Interviewer: The target is the recombination protein Rad52 from Microsporidia: MREEEPRGWKSSAFGRKRVRKISKLLSQKLGPEFISYRPGFNMSKIAYVEGWKVISLANRIFGFNGWSSEIRSISTDYEEAEDKKISLGVSCLVRVMLKDGTYREDIGFGSAENQRSKAAAYEKAKKEAATDALKRALRQFGNSLGNCCYDKNYIREVQRIHKINEKALDSNDLFRNNGGTSEESDKEGDGSFDIDYHDLSDTL

The starting binder is a nanobody: EVQLVESGGGLVQPGRSLTLSCAASGFDAGLYITGWYRQAPGKQRELVAAIHNGPGLFADSVKGRFTISRDNAKNSIYLQMNSLRPEDTALYYCAAVRIFPDDTYWGQGTQVTVSS

Predicted structure:
């Protein structure tokens, strides 16, 4: 019944240095390693940033606890059945909120065509719509969250820049079931395993 | 070529109503979500309302006051704005959101000013 902002969400400000760092990061355009392409109409290619990369970027820029998202509304735009298959489309409104109360919201669309299962069709369409809306809301914060994909000059030029390849898997970065500690012998007794960095957040 | 032409903006007093119209051409309505965004001075552009084939989606700030509709015969999109407030003062853009490719086409905007 009651509709209100999440409790406690507005109580946290970014520090002044952190705000300046975030603003600088948001103004940067993405290197080519973040840009993916998909077929467009008339055999053209459409540049975009994959949803998992946008989420990763939001975590790097705002911190894992510095932002959240919420589906505000979801609507079925069409649902058609033909020859035991279902096609449907879904619109979704997502709000992205920063811990300081700043927010952006936008609408996204998802669809599933000629699916044999109604449940699978809805799952596909709803996931696509929510991800599309999330990306559209996040990119309103700046270039590094995807706004740069609207810049036609950037899109043309970024293809000429060499990608920085992703590094090979480092087994020391794995979250392991047994908690292995042989790598920690040089730092035992330090007890510093707080990765929440209001104080160290990372690179600021 | 997608073209969007807005009309119906103007100066109105608080509490009054205004209808914005958007004449669209050059696109298949089934491939686009259409709607309205607005930008107030010093603020970023924000969604107001959007519609495809369903009942439409609305920003919280306008729910219950604004309605959106589409007339496929005239290829036009309408925003009915009731109970206008000074906070609704903004440049209002008609938009067509292309799903594939994911791009947005914008009109030139129509100014709505709500003031005594």
């Amino acid at each position: 019944m009651r509709e209100e902002e999440p409790r406690g969400w507005k109580s946290s400000a970014f520090g002044r240095k952190r705000v300046r760092k975030i603003s600088k990061l948001l103004s940067q355009k993405l290197g080519p390693e973040f840009i993916s392409y998909r077929p467009g109409f008339n055999m053209s290619k459409i540049a975009y940033v994959e949803g998992w990369k946008v989420i990763s970027l939001a975590n790097r820029i705002f911190g894992f606890n510095g932002w959240s998202s919420e589906i505000r509304s979801i609507s079925t735009d069409y649902e058609e059945a033909e020859d035991k298959k279902i096609s449907l489309g879904v619109s979704c409104l997502v709000r992205v909120m920063l811990k300081d109360g700043t927010y952006r919201e936008d609408i996204g669309f998802g669809s599933a065509e000629n699916q044999r299962s109604k449940a699978a069709a809805y799952e596909k369409a709803k996931k696509e719509a929510a991800t599309d809306a999330l990306k559209r809301a996040l990119r309103q914060f700046g270039n590094s969250l995807g706004n740069c994909c609207y810049d036609k000059n950037y899109i043309r030029e970024v293809q000429r820049i060499h990608k920085i390849n992703e590094k090979a898997l480092d087994s020391n970065d794995l979250f392991r079931n047994n908690g292995g500690t042989s790598e920690e012998s040089d730092k035992e007794g330090d007890g510093s395993f707080d990765i929440d960095y209001h104080d160290l957040s990372d690179t600021l | 070529e997608v073209q969007l032409v807005e009309s119906g903006g103007g100066l109105v007093q608080p509490g009054r109503s205004l209808t914005l119209s958007c004449a669209a051409s050059g696109f298949d309505a089934g491939l686009y979500i259409t709607g309205w965004y607005r930008q107030a001075p010093g603020k970023q552009r924000e969604l107001v309302a959007a519609i495809h084939n369903g009942p439409g989606l609305f920003a919280d700030s306008v729910k219950g006051r604004f309605t959106i509709s589409r007339d496929n015969a005239k290829n036009s999109i309408y925003l009915q704005m009731n109970s206008l407030r000074p906070e609704d003062t903004a440049l209002y853009y008609c938009a067509a959101v292309r799903i594939f490719p994911d791009d947005t086409y914008w009109g030139q905007g129509t100014q709505v000013t709500v003031s005594s």

Where do they meet?

Designer: On a sheet of Rad52 strands and neighbouring helices. With each chain numbered sequentially, the binder's Ile33, Leu47, Ala50 and Leu57 gather around target Ile107, while its CDR3 loop reaches target Phe109, Arg38 and Phe41. All structures and binding effects here are computed, not measured.

Interviewer: What about aspartate in place of the binder's Ala50, with alanine in place of Asp103?

Designer: That is predicted to impair binding. Ala50 rests against target Ile107, Asp103 has no regular partner, and the mutant cannot be placed reliably. Burying a charge may be the problem, though neither change is isolated.

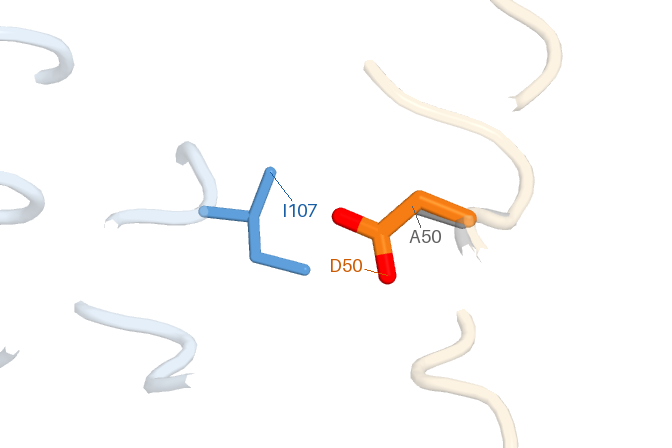
Aspartate (orange) in place of Ala50 (gray), overlaid on the earlier pose beside target Ile107 (blue). These views use one predicted model apiece and draw its polar contacts as dashes; the text follows the consensus of the predictions, so the two can differ.

Interviewer: And glutamate in place of both His52 and Asp103?

Designer: The pair is expected to hurt. His52 lies against target Asp77, Tyr78 and Phe109, and no dependable pose remains. Asp77 could plausibly repel a glutamate there.

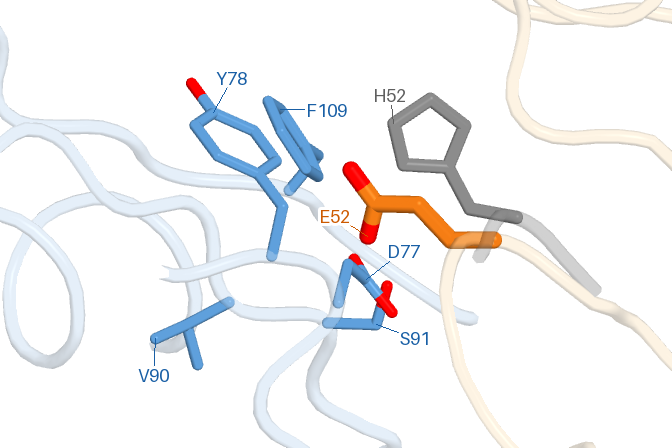
Glutamate in place of His52, overlaid on the earlier pose near target Asp77, Tyr78 and Phe109.

Interviewer: Histidine in place of Pro101?

Designer: This is predicted to improve binding greatly, and becomes the running best. Histidine keeps proline's contacts with target Phe41 and Ile46 and adds a backbone hydrogen bond to target Arg136. Binder Phe100 also reaches target Phe109. Removing proline's constraint may let CDR3 settle better.

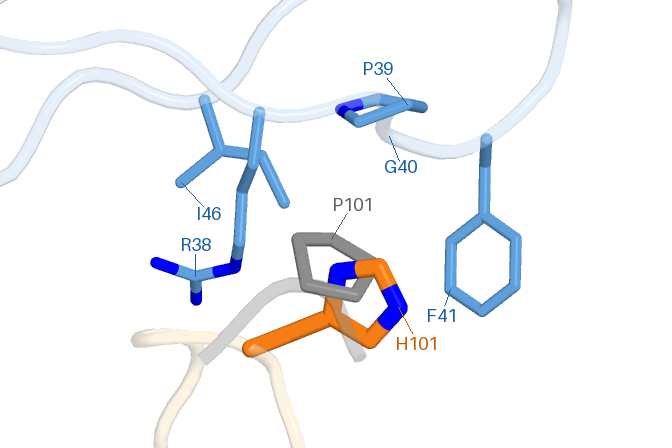
Histidine in place of Pro101, with target Arg38, Phe41 and Ile46.

Interviewer: Threonine in place of Val97?

Designer: It is predicted to be harmful. Valine grazes target Ile107 and Arg136, and the more polar threonine grazes only Arg136. Such faint contacts explain little.

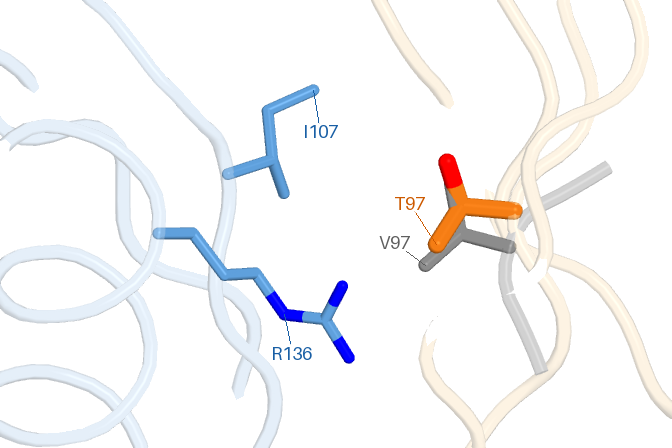
Threonine in place of Val97, with target Ile107 and Arg136.

Interviewer: Suppose that threonine comes with glycine in place of His52, tyrosine in place of Leu57 and aspartate in place of His101?

Designer: That is predicted to be very damaging, with no trustworthy pose. It disturbs His52's hydrogen bond to target Asp77, Leu57's seat on the sheet and His101's contact with target Phe41 at once, so blame cannot be assigned.

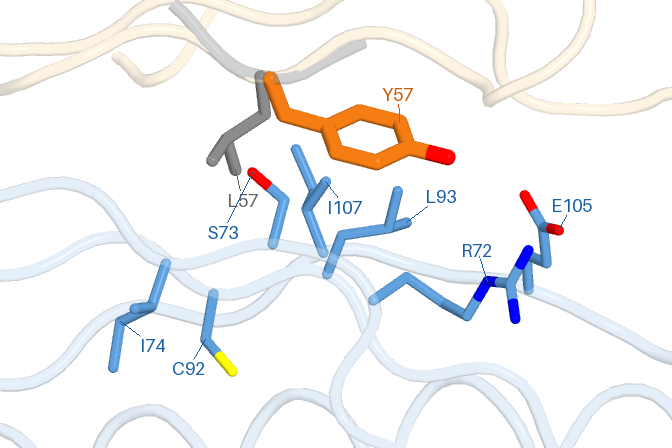
Tyrosine in place of Leu57, overlaid on the earlier pose near target Ser73, Cys92 and Leu93.

Interviewer: Tryptophan in place of Phe58, and leucine in place of Phe100?

Designer: This mutant is predicted to bind far more weakly. Phe58 only brushes target Leu93, while Phe100 meets target Phe109 and bonds through its backbone to target Arg38. Added bulk or a lost ring could matter, but the new pose is too uncertain to tell.

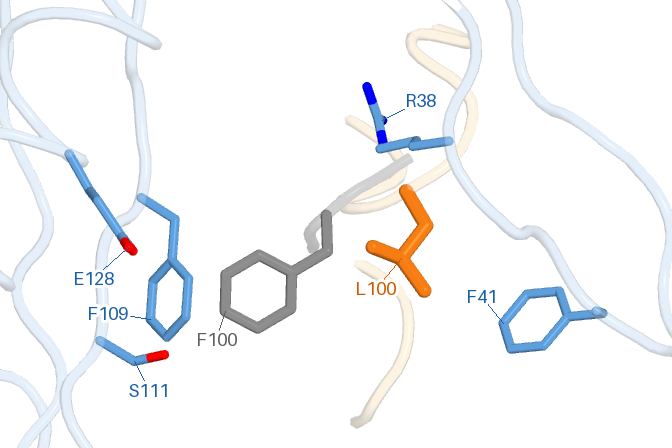
Leucine in place of Phe100, with target Arg38 and Phe109.

Interviewer: What about glycine in place of His52 alone?

Designer: It is expected to hurt badly. Glycine has no side chain to bond with target Asp77 or cover target Phe109, and it may loosen CDR2. No convincing pose emerges, so this change could suffice to explain the earlier four-change result.

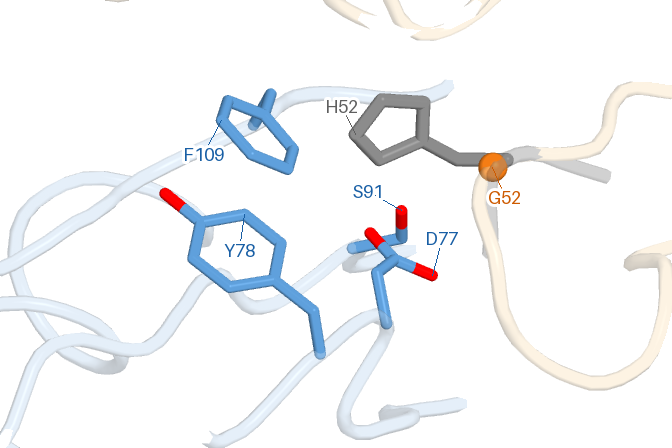
Glycine in place of His52, with target Asp77 and Phe109.

Interviewer: Arginine in place of Phe100?

Designer: That is predicted to be advantageous, and joins His101 in the running best. The backbone bond to target Arg38 stays, while contact with target Phe109 gives way to a salt bridge with target Glu128. That charge pairing probably repays the lost ring. Binder Asp60 also gains a bridge to target Arg95.

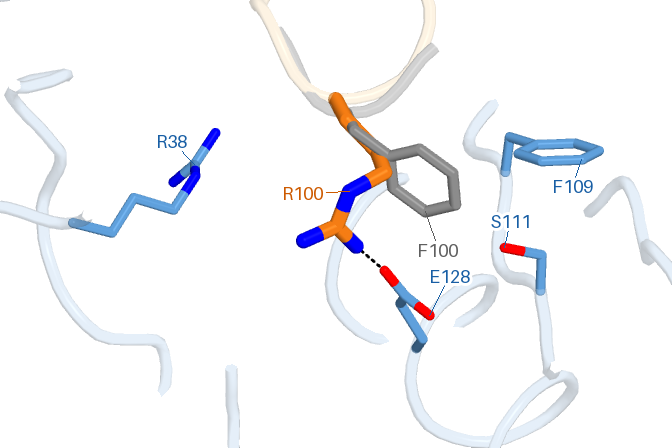
Arginine in place of Phe100, with target Arg38, Phe109 and Glu128.

Interviewer: Phenylalanine in place of Ile99?

Designer: It is predicted to impair binding severely. Either side chain touches target Phe109, but binder His52 loses its hydrogen bond to target Asp77, and binder Asn53 loses contact there too. Perhaps the larger ring displaces CDR2.

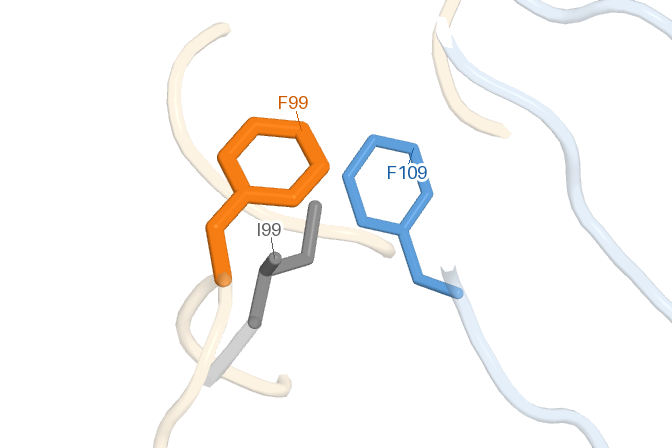
Phenylalanine in place of Ile99, with target Phe109.

Interviewer: Take serine in place of Asn53, arginine in place of Gly54, valine in place of Leu57 and asparagine in place of Asp102.

Designer: Together they are predicted to be harmful. Asn102 removes a like charge near target Asp132, bonds to target Ala47's backbone and meets target Tyr150. However, binder positions 52 and 54 lose hydrogen bonds to target Asp77, and the shorter valine retains only target Ile107. The CDR2 losses may outweigh the gains.

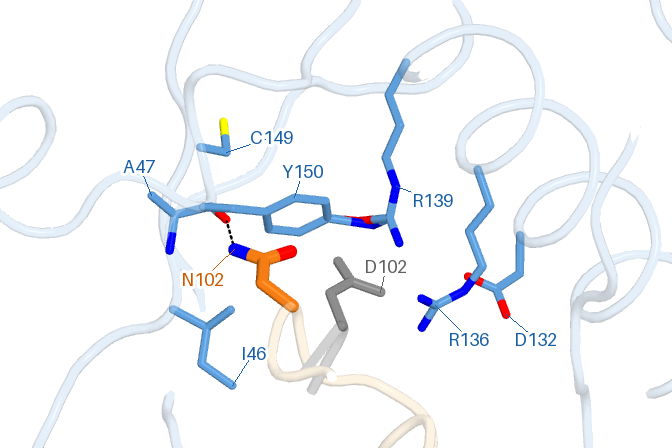
Asparagine in place of Asp102, with target Ala47, Asp132 and Tyr150.

Interviewer: Alanine in place of Leu57, with glutamate in place of Asp102?

Designer: The mutant is predicted to bind more weakly. The pose shifts, and alanine loses leucine's contacts with target Ser73 and Ser91 through Leu93. Glu102 bridges to target Arg38 but sits near target Glu128, apparently trading one repulsion for another.

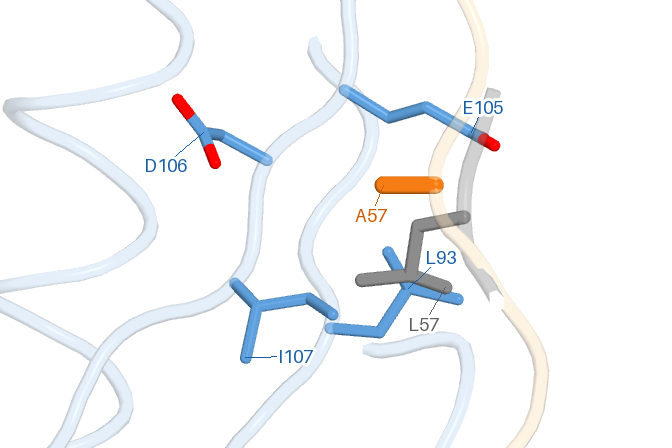
Alanine in place of Leu57, with the earlier binder overlaid on the new pose near target Glu105, Asp106 and Ile107.

Interviewer: How about arginine in place of Asn53, threonine in place of Val97, phenylalanine in place of Ile99 and glutamate in place of Thr104?

Designer: The set is predicted to improve binding, and all four enter the running best. Arg53 keeps contact with target Asp77 and adds a salt bridge to target Glu80. Where contacts were faint, Thr97 hydrogen-bonds to target Arg136 and Glu104 pairs with target Arg139. Phe99 extends beyond target Phe109 to Gly110, Glu128 and Asp132. Thr97 and Phe99 are each predicted to hurt alone in earlier designs, so context seems to matter, and no single change earns the credit.

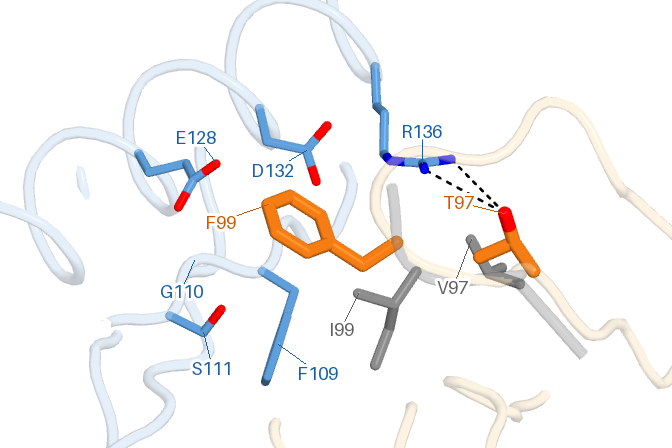
Phenylalanine in place of Ile99 and threonine in place of Val97, with target Phe109, Glu128 and Arg136.

Interviewer: Lysine in place of both His52 and Gly54, tyrosine in place of Phe58 and serine in place of His101?

Designer: That is predicted to be highly damaging. Position 52 leaves target Phe109 for Asp77, position 101 loses target Phe41, and positions 54 and 58 touch little before or after. The pose moves and binder Arg100 loses its salt bridge, possibly because the histidines help position both loops.

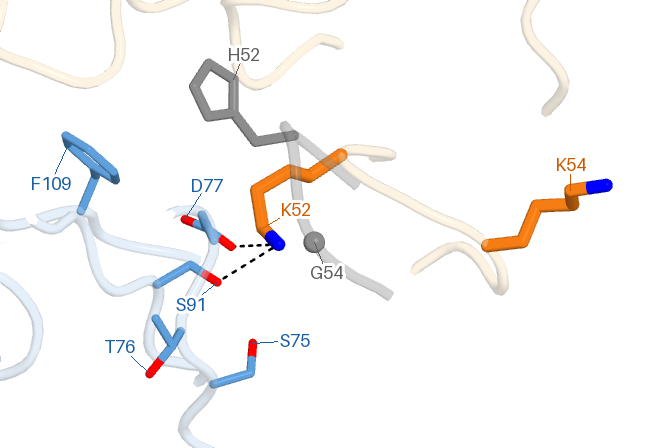
Lysine in place of His52 and Gly54, with target Asp77 and Phe109.

Interviewer: And threonine in place of Asp28, lysine in place of Arg53, tyrosine in place of Leu57 and serine in place of His101?

Designer: These are expected to hurt. The binder sits differently: Lys53 lacks the bridge to target Glu80, Tyr57 keeps only target Leu93, and Ser101 gives up target Phe41. Any of these losses could contribute, while position 28 has no lasting contact either way.

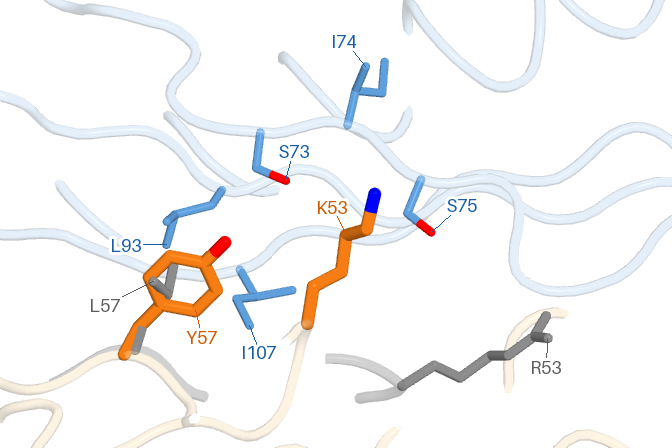
Tyrosine in place of Leu57 and lysine in place of Arg53, with the earlier binder overlaid on the new pose near target Ser75 and Leu93.

Interviewer: Phenylalanine in place of Asp102, and glutamate in place of Asp103?

Designer: This mutant is predicted to bind more tightly and becomes the running best. Position 102 trades a salt bridge with target Lys152 for packing against target Ala47, Tyr48, Cys149 and Tyr150. Position 103, previously free, just skims Tyr150. A ring suiting that largely nonpolar patch is the likelier explanation, though the changes are not separated.

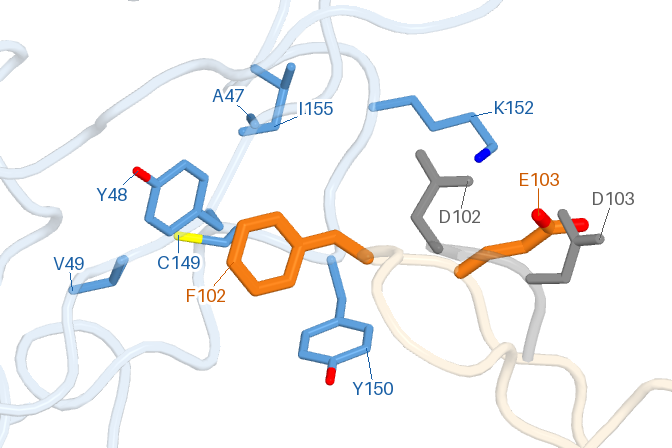
Phenylalanine in place of Asp102 and glutamate in place of Asp103, with target Tyr48, Cys149 and Tyr150.

Interviewer: Which design is best overall?

Designer: That one, carrying Arg53, Thr97, Phe99, Arg100, His101, Phe102, Glu103 and Glu104. It is predicted to bind far more tightly than the starting nanobody: EVQLVESGGGLVQPGRSLTLSCAASGFDAGLYITGWYRQAPGKQRELVAAIHRGPGLFADSVKGRFTISRDNAKNSIYLQMNSLRPEDTALYYCAATRFRHFEEYWGQGTQVTVSS

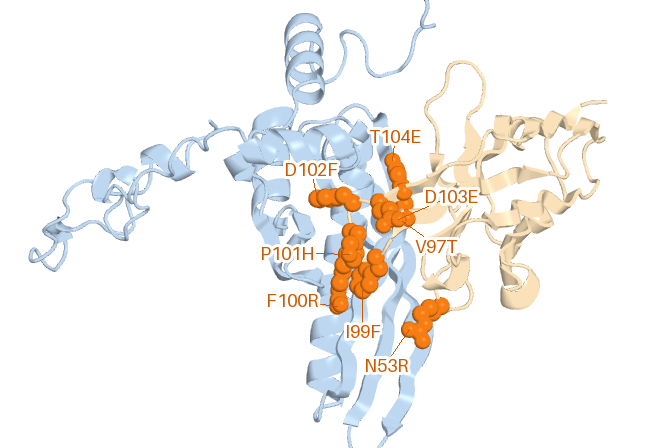
The final complex, with Rad52 pale blue, the binder pale orange and changed side chains as orange spheres.

Interviewer: So what does this target want from a binder?

Designer: The predictions favor nonpolar cover for the sheet around target Ile107 and Phe109, with a small alanine at binder position 50, histidine at 52 and leucine at 57. In CDR3 they favor arginine at 100, facing target Glu128, and histidine over proline at 101. Within combinations, they also favor an aromatic ring at 102, an acid at 104 facing target Arg139, and arginine at 53, although its salt bridge is absent from the final model.

They argue against glycine at 52, and against introducing Thr97 or Phe99 alone. Mutants with a charge at 50 or 52, or a smaller or larger residue at 57, also fare worse, though always alongside other changes.